# Mutating a nanobody against a bacterial stress responsive A/B barrel domain

The target is a bacterial stress responsive A/B barrel domain: MKHYIIAKFKDRDDTEKLLPEIKALFQKTLNIKGIESVIIHKSNSTRDNRYSIMIEMNLSPEGLENFDASEVHKEWKATYGDRLESKAIFDCD

The starting binder is a nanobody of 121 residues: QVQLQESGGGVVGPGGSLRLACAFSGRTSGLYLAAWFRQTPGEERDFVAAIWLSTGSASYGDFVEGRFTITRDNAKNTVNLQMNFLKPEDTADYYCAAEDEDDLVLRYKYWGQGTQVTVSS

Numbering runs sequentially along each chain, not by an antibody scheme. All structures and binding effects here are computed, and none has been measured.

The site on the target includes a helical face (Leu19, Lys23, Phe26, Gln27, Leu30, Asn31), a strand from Glu36 to Lys42, and nearby Lys33, Ser60 and Glu62. The binder's CDR3 loop lies along the strand and the helix, CDR1 reaches target Gln27, and framework residues meet target Asn31, Lys33 and Ser60.

Each round mutates the working design, meaning the best binder so far, and is judged against it.

## Round 1: glutamate 99 to glutamine

Binder Glu99, in CDR3, hydrogen bonds to target Gln27. With glutamine in its place, predicted binding is improved, and the mutation is carried forward. The hydrogen bond persists. An amide can both donate and accept, and costs less to bury than a charge, which may suit this neutral partner.

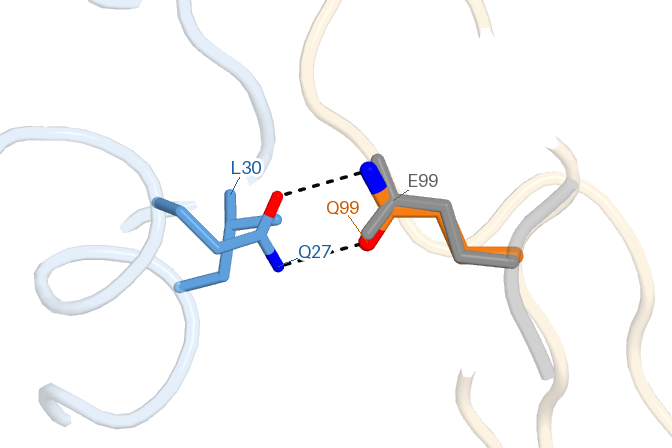
Glutamate 99 to glutamine near target Gln27 and Leu30, with the old side chain gray, the new one orange and target residues blue. Only one of the repeated predictions is pictured each time, with dashes for its possible hydrogen bonds; the description keeps to bonds found in a majority of the models.

## Round 2: tyrosine 32 to glutamate

In CDR1, Tyr32 also hydrogen bonds to target Gln27. The mutation leaves predicted binding essentially unchanged, so tyrosine stays. Glu32 finds no lasting partner, and binder Tyr108 loses its hydrogen bond to target Asn31. Neither bond appears essential in this design.

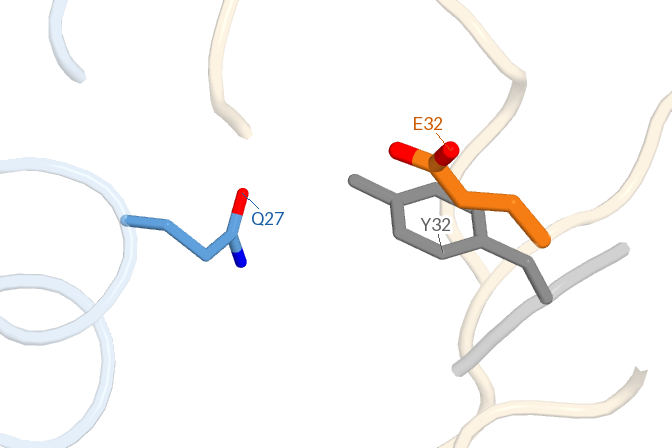
Tyrosine 32 to glutamate, beside target Gln27.

## Round 3: lysine 109 to aspartate

Lys109 in CDR3 has no stable contact with the target. Reversing its charge improves predicted binding, and Asp109 joins the working design. The aspartate makes no stable contact either, so contacts do not explain the gain.

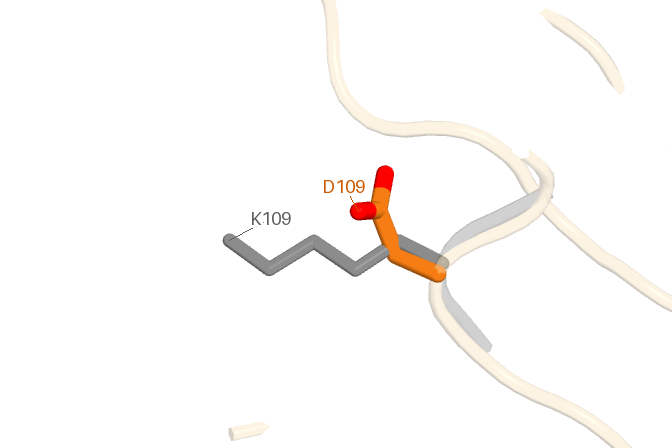
Lysine 109 to aspartate, with no target residue near enough to draw.

## Round 4: aspartate 102 to tyrosine

In the working design, CDR3's Asp102 has a backbone hydrogen bond with target Lys23. Predicted binding is reduced by the mutation, which is dropped. The bond survives, so the cause is unclear; a bulky ring may suit this stretch of loop less than a small polar group.

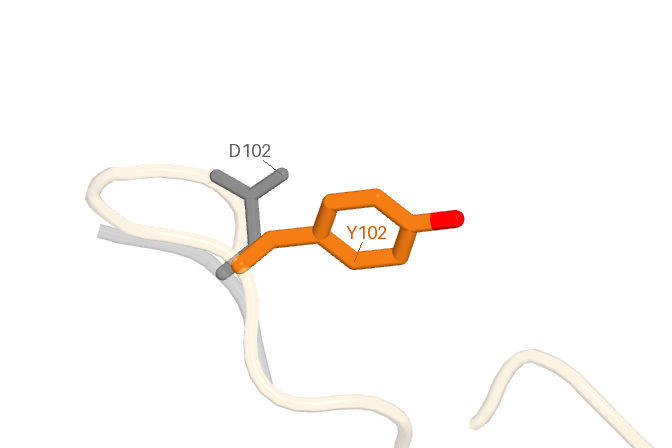
Aspartate 102 to tyrosine, with no target residue within drawing range.

## Round 5: leucine 106 to alanine

Leu106 of CDR3 nestles against target Lys23, Phe26 and Val38, and its backbone hydrogen bonds to that of Val38. With alanine, predicted binding is greatly reduced, and leucine is kept. The complex can no longer be modelled reliably. Leucine probably fills a hydrophobic space between helix and strand that a methyl group leaves empty.

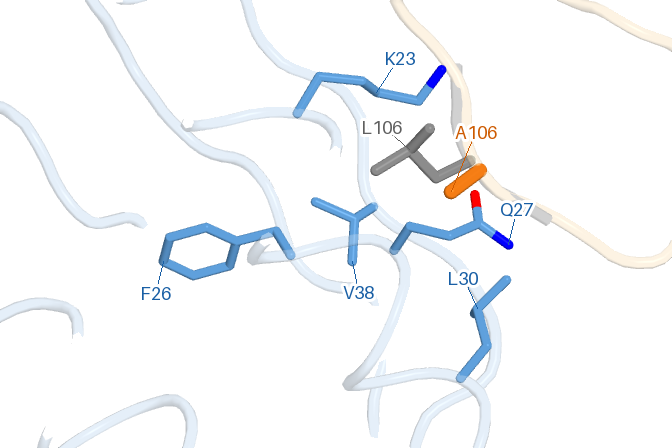
Leucine 106 to alanine, among target Lys23, Phe26, Gln27, Leu30 and Val38.

## Round 6: tyrosine 32 to glutamate

This mutation returns, now with Asp109 present and Tyr32 still bonded to target Gln27. Predicted binding is reduced, so tyrosine remains. Glu32 only grazes target Lys23. The contrast with round 2 suggests that the cost depends on the rest of the binder.

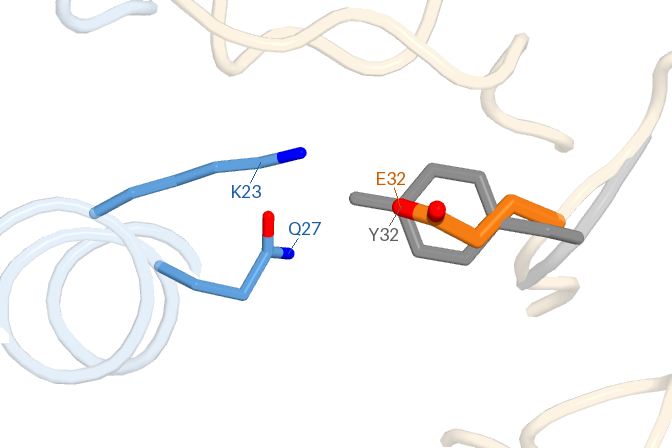
Tyrosine 32 to glutamate, near target Lys23 and Gln27.

## Round 7: tyrosine 108 to phenylalanine

CDR3's Tyr108 rests against target Leu30. Removing its hydroxyl sharply reduces predicted binding, and the mutation is discarded. The ring still meets Leu30, but binder Tyr32 loses its bond to target Gln27. The hydroxyl may help organize the surrounding polar groups, though the contacts hardly account for so large a drop.

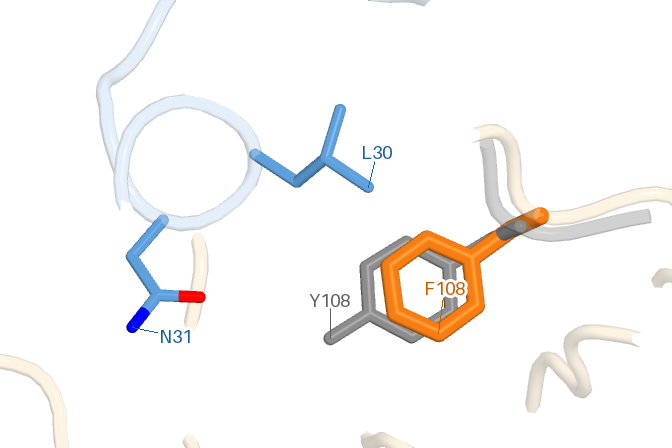
Tyrosine 108 to phenylalanine, beside target Leu30 and Asn31.

## Round 8: glutamine 99 to histidine

Gln99 holds a hydrogen bond to target Gln27. Predicted binding is much reduced with histidine, so glutamine stays. His99 keeps the bond, and binder Leu106 gains contact with target Gln27 and Leu30, while binder Tyr32 loses its bond to Gln27. The rigid ring may force an unfavorable rearrangement: extra contacts need not mean a better fit.

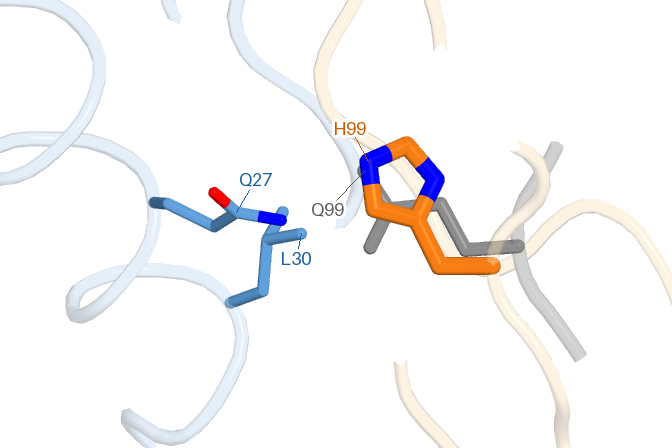
Glutamine 99 to histidine, near target Gln27 and Leu30.

## Round 9: mutations at positions 33, 55, 102 and 103

The mutations are leucine 33 to methionine in CDR1, threonine 55 to serine in CDR2, and aspartate 102 to asparagine and aspartate 103 to glutamate in CDR3. Beforehand, Leu33 brushes target Gln27 and Thr55 has no regular partner. Asp102 has its backbone bond with target Lys23, which Asp103 touches lightly.

Together they improve predicted binding, and all four are carried forward. Met33, Ser55 and Asn102 behave like their predecessors, while the longer Glu103 now also skims target Leu19. No single mutation can be credited. Binder Tyr32 loses its bond to target Gln27 here too, so that loss alone is unlikely to explain rounds 7 and 8.

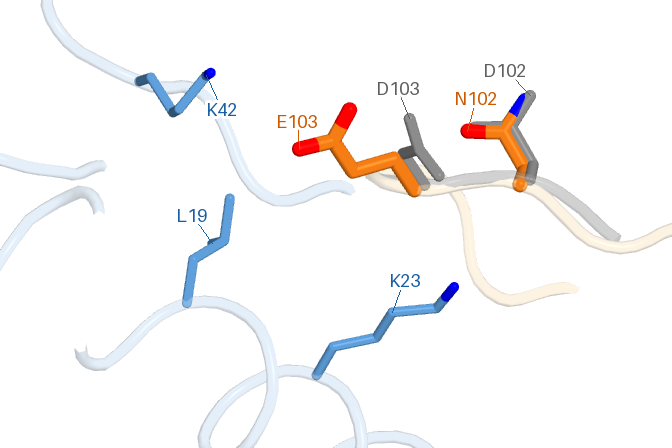
Aspartate 103 to glutamate and aspartate 102 to asparagine, with target Leu19, Lys23 and Lys42.

## Round 10: tyrosine 32 to glutamate

Tyr32 now makes only glancing contact with target Gln27. Glutamate reduces predicted binding and is not adopted. It does form a salt bridge with target Lys23, but an exposed ion pair competes with water and may not repay the loss of the ring.

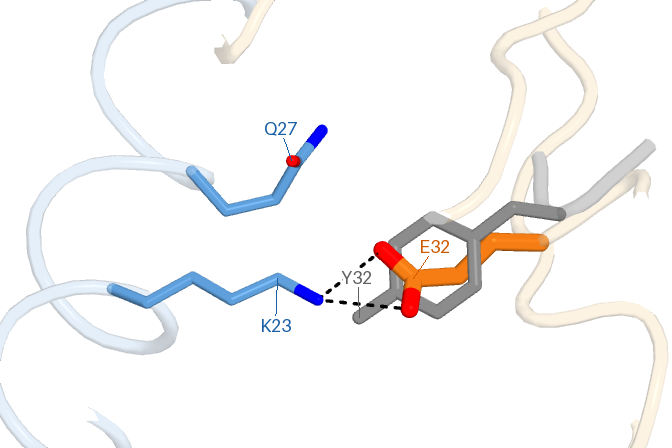
Tyrosine 32 to glutamate, shown with target Lys23 and Gln27.

## Round 11: alanine 58 to threonine

Ala58, in CDR2, has no persistent target contact. Predicted binding is about the same with threonine, and alanine is retained. Thr58 also stays off the target. Binder Trp52 loses its contact with target Gln27, apparently at little cost.

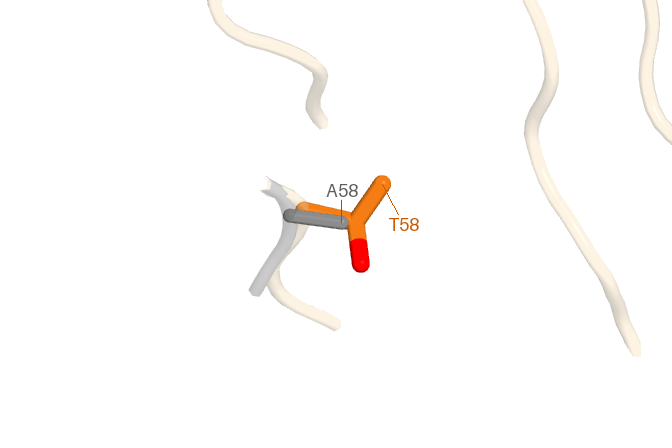
Alanine 58 to threonine, with no target residue close enough to show.

## Round 12: leucine 106 to serine

Leu106 still sits against target Lys23, Phe26 and Val38, backbone bonded to the last. Serine greatly reduces predicted binding and is rejected. No dependable binding arrangement emerges. Like alanine, serine is probably too small for the space, and its hydroxyl is a poor match for nonpolar neighbors.

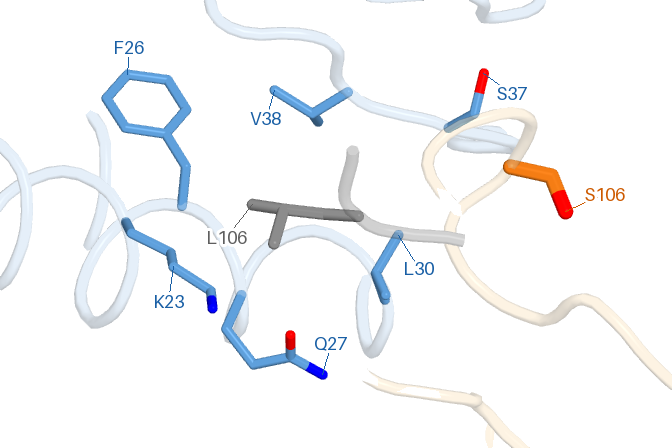
Leucine 106 to serine, overlaid on the earlier design's pose, with target Lys23, Phe26, Gln27, Leu30, Ser37 and Val38.

## Round 13: mutations at positions 52, 103, 107 and 108

This round combines tryptophan 52 to tyrosine in CDR2 with glutamate 103 to glutamine, arginine 107 to lysine and tyrosine 108 to valine in CDR3. On the target, Trp52 contacts Gln27, Glu103 grazes Leu19 and Lys23, Arg107 lies against Ser37, and Tyr108 covers Leu30.

Predicted binding is severely reduced, and none is kept. The binder's placement becomes uncertain. Round 7 makes the loss of Tyr108 a plausible cause, but the four effects cannot be separated.

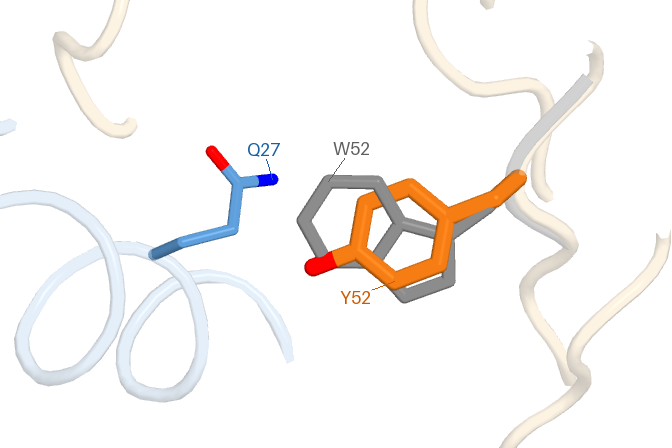
Tryptophan 52 to tyrosine, superimposed on the earlier design's pose, beside target Gln27.

## Round 14: tryptophan 52 to lysine

Trp52 leans on target Gln27. With lysine there, predicted binding is improved, and Lys52 enters the working design. It has no lasting target contact, and binder Glu44 stops touching target Lys33. These losses do not explain the gain, though they suggest that the large ring was dispensable.

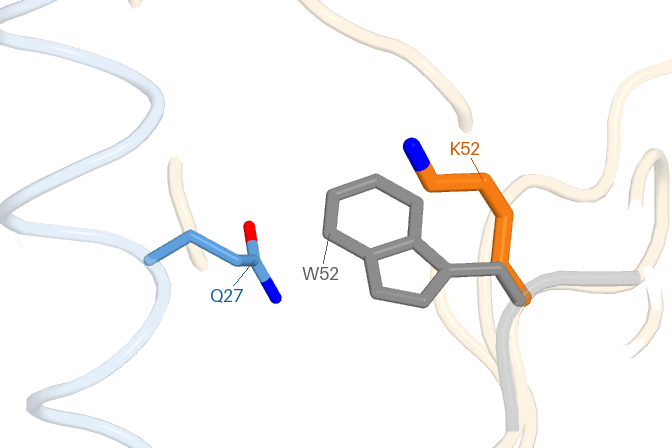
Tryptophan 52 to lysine, near target Gln27.

## Round 15: leucine 104 to proline

Leu104 in CDR3 fits against target Leu19, Ile40 and Lys42, and pairs backbone to backbone with Ile40. Proline reduces predicted binding steeply, so leucine stays.

Pro104 only brushes target Val38 and Ile39. Binder Asn102 loses its bond with target Lys23, and binder Glu44 replaces Asp46 against target Lys33. Proline has no backbone NH and restricts the chain's shape, so it probably breaks the pairing with the strand.

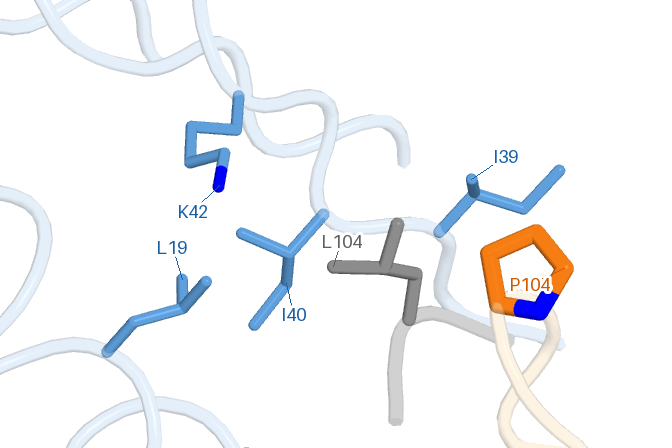
Leucine 104 to proline, with target Leu19, Ile39, Ile40 and Lys42.

## Round 16: tyrosine 108 to methionine

Tyr108 lies against target Leu30. Predicted binding is greatly reduced with methionine, which is set aside. The modelled complex is too uncertain for contacts to be read. Taken with phenylalanine, this suggests that hydrophobicity is not enough and that the hydroxyl-bearing ring matters.

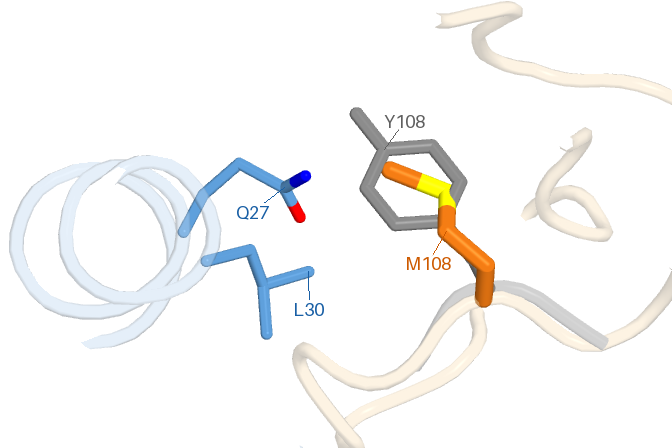
Tyrosine 108 to methionine, placed on the earlier design's pose, near target Gln27 and Leu30.

## Round 17: leucine 104 to phenylalanine

Leu104 contacts target Leu19, Ile40 and Lys42 and has its backbone bond to Ile40. The swap leaves predicted binding roughly unchanged, and leucine is retained. Phe104 gives up the side-chain packing but keeps the backbone bond, while binder Glu103 gains a backbone hydrogen bond with target Lys23. Set beside proline, this suggests that the backbone matters more here than the side chain.

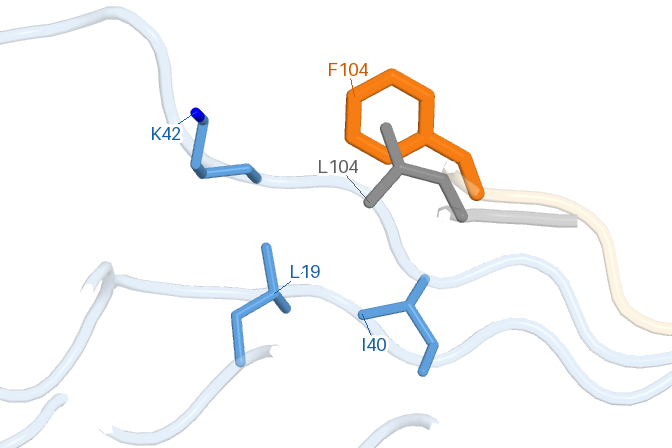
Leucine 104 to phenylalanine, with target Leu19, Ile40 and Lys42.

## Round 18: mutations at positions 59, 104, 106 and 107

Serine 59 to alanine in CDR2 accompanies leucine 104 to lysine, leucine 106 to serine and arginine 107 to histidine. Ser59 hydrogen bonds to target Asn31, the leucines pack between helix and strand with backbone bonds to target Ile40 and Val38, and Arg107 meets target Ser37.

The set greatly reduces predicted binding and is dropped. No trustworthy model of the complex results. Ser106 did this alone in round 12, so little can be learned about the other three.

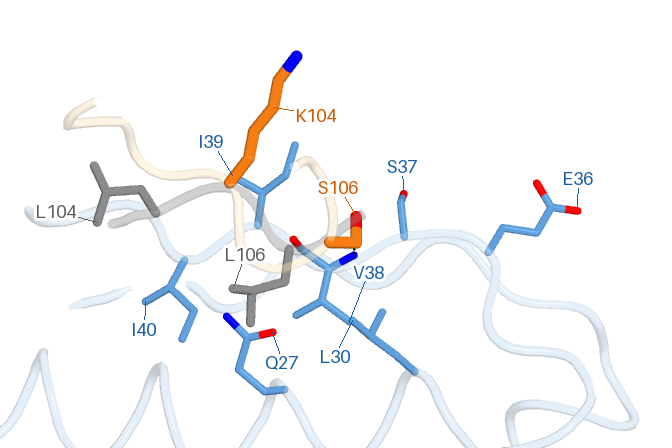
Leucine 106 to serine and leucine 104 to lysine, with target Gln27, Leu30 and Glu36 through Ile40.

## Round 19: leucine 106 to proline

Leu106 provides packing against target Lys23, Phe26 and Val38, plus the backbone bond to Val38. Once it becomes proline, predicted binding is drastically reduced, and leucine is kept. The binder has no reliable placement. Proline probably underfills the space, as alanine and serine would, and may disrupt the backbone pairing too.

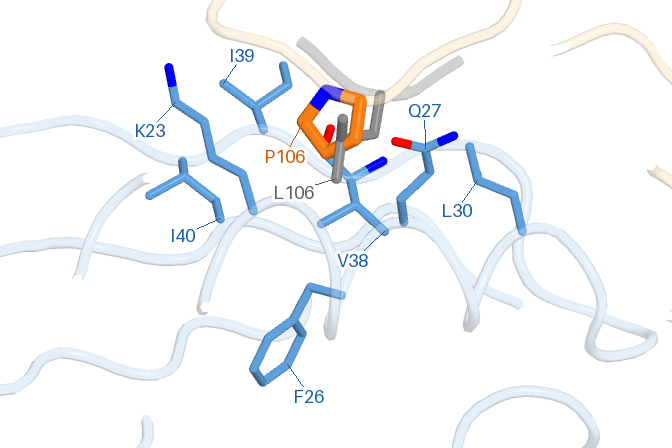
Leucine 106 to proline, among target Lys23, Phe26, Gln27, Leu30, Val38, Ile39 and Ile40.

## The final design and what the target favors

The best design overall comes from round 14: QVQLQESGGGVVGPGGSLRLACAFSGRTSGLYMAAWFRQTPGEERDFVAAIKLSSGSASYGDFVEGRFTITRDNAKNTVNLQMNFLKPEDTADYYCAAQDENELVLRYDYWGQGTQVTVSS

It differs from the start by Met33, Lys52, Ser55, Gln99, Asn102, Glu103 and Asp109. Its predicted binding is greatly improved, and its interface is modelled with confidence.

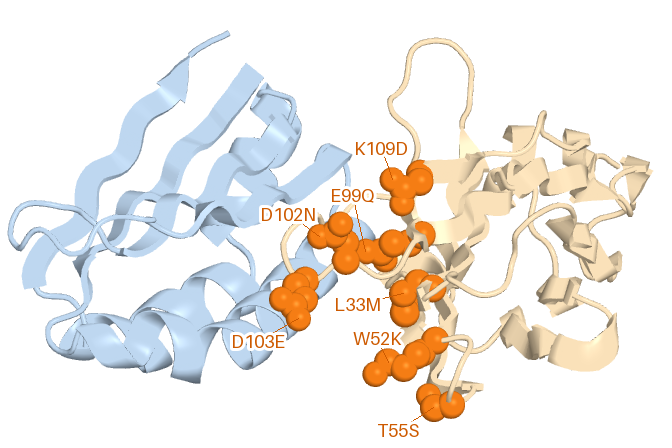
The whole final complex, with the target pale blue, the binder pale orange and side chains that differ from the start as orange spheres.

The predictions favor a CDR3 that pairs with the target's strand, binder 104 with Ile40 and binder 106 with Val38. Position 106 wants leucine's nonpolar bulk against target Lys23, Phe26 and Val38, while 104 accepts leucine or phenylalanine. Tyrosine is preferred at 108, against target Leu30, and glutamine at 99, facing target Gln27. Tyrosine at 32 and a small polar residue at 102 are worth keeping. Lys52 and Asp109 are favored for reasons their contacts do not reveal.

Other binder contacts were never tested singly: Val105 with target Ile39, Arg107 with Ser37, Phe47 and Ser59 with Asn31, Glu43 and Asp46 with Lys33, and Glu44 with Ser60, close to the like-charged Glu62.

The predictions argue against proline at 104 or 106, small residues at 106, phenylalanine or methionine at 108, histidine at 99, tyrosine at 102, and glutamate at 32, even when it forms a salt bridge.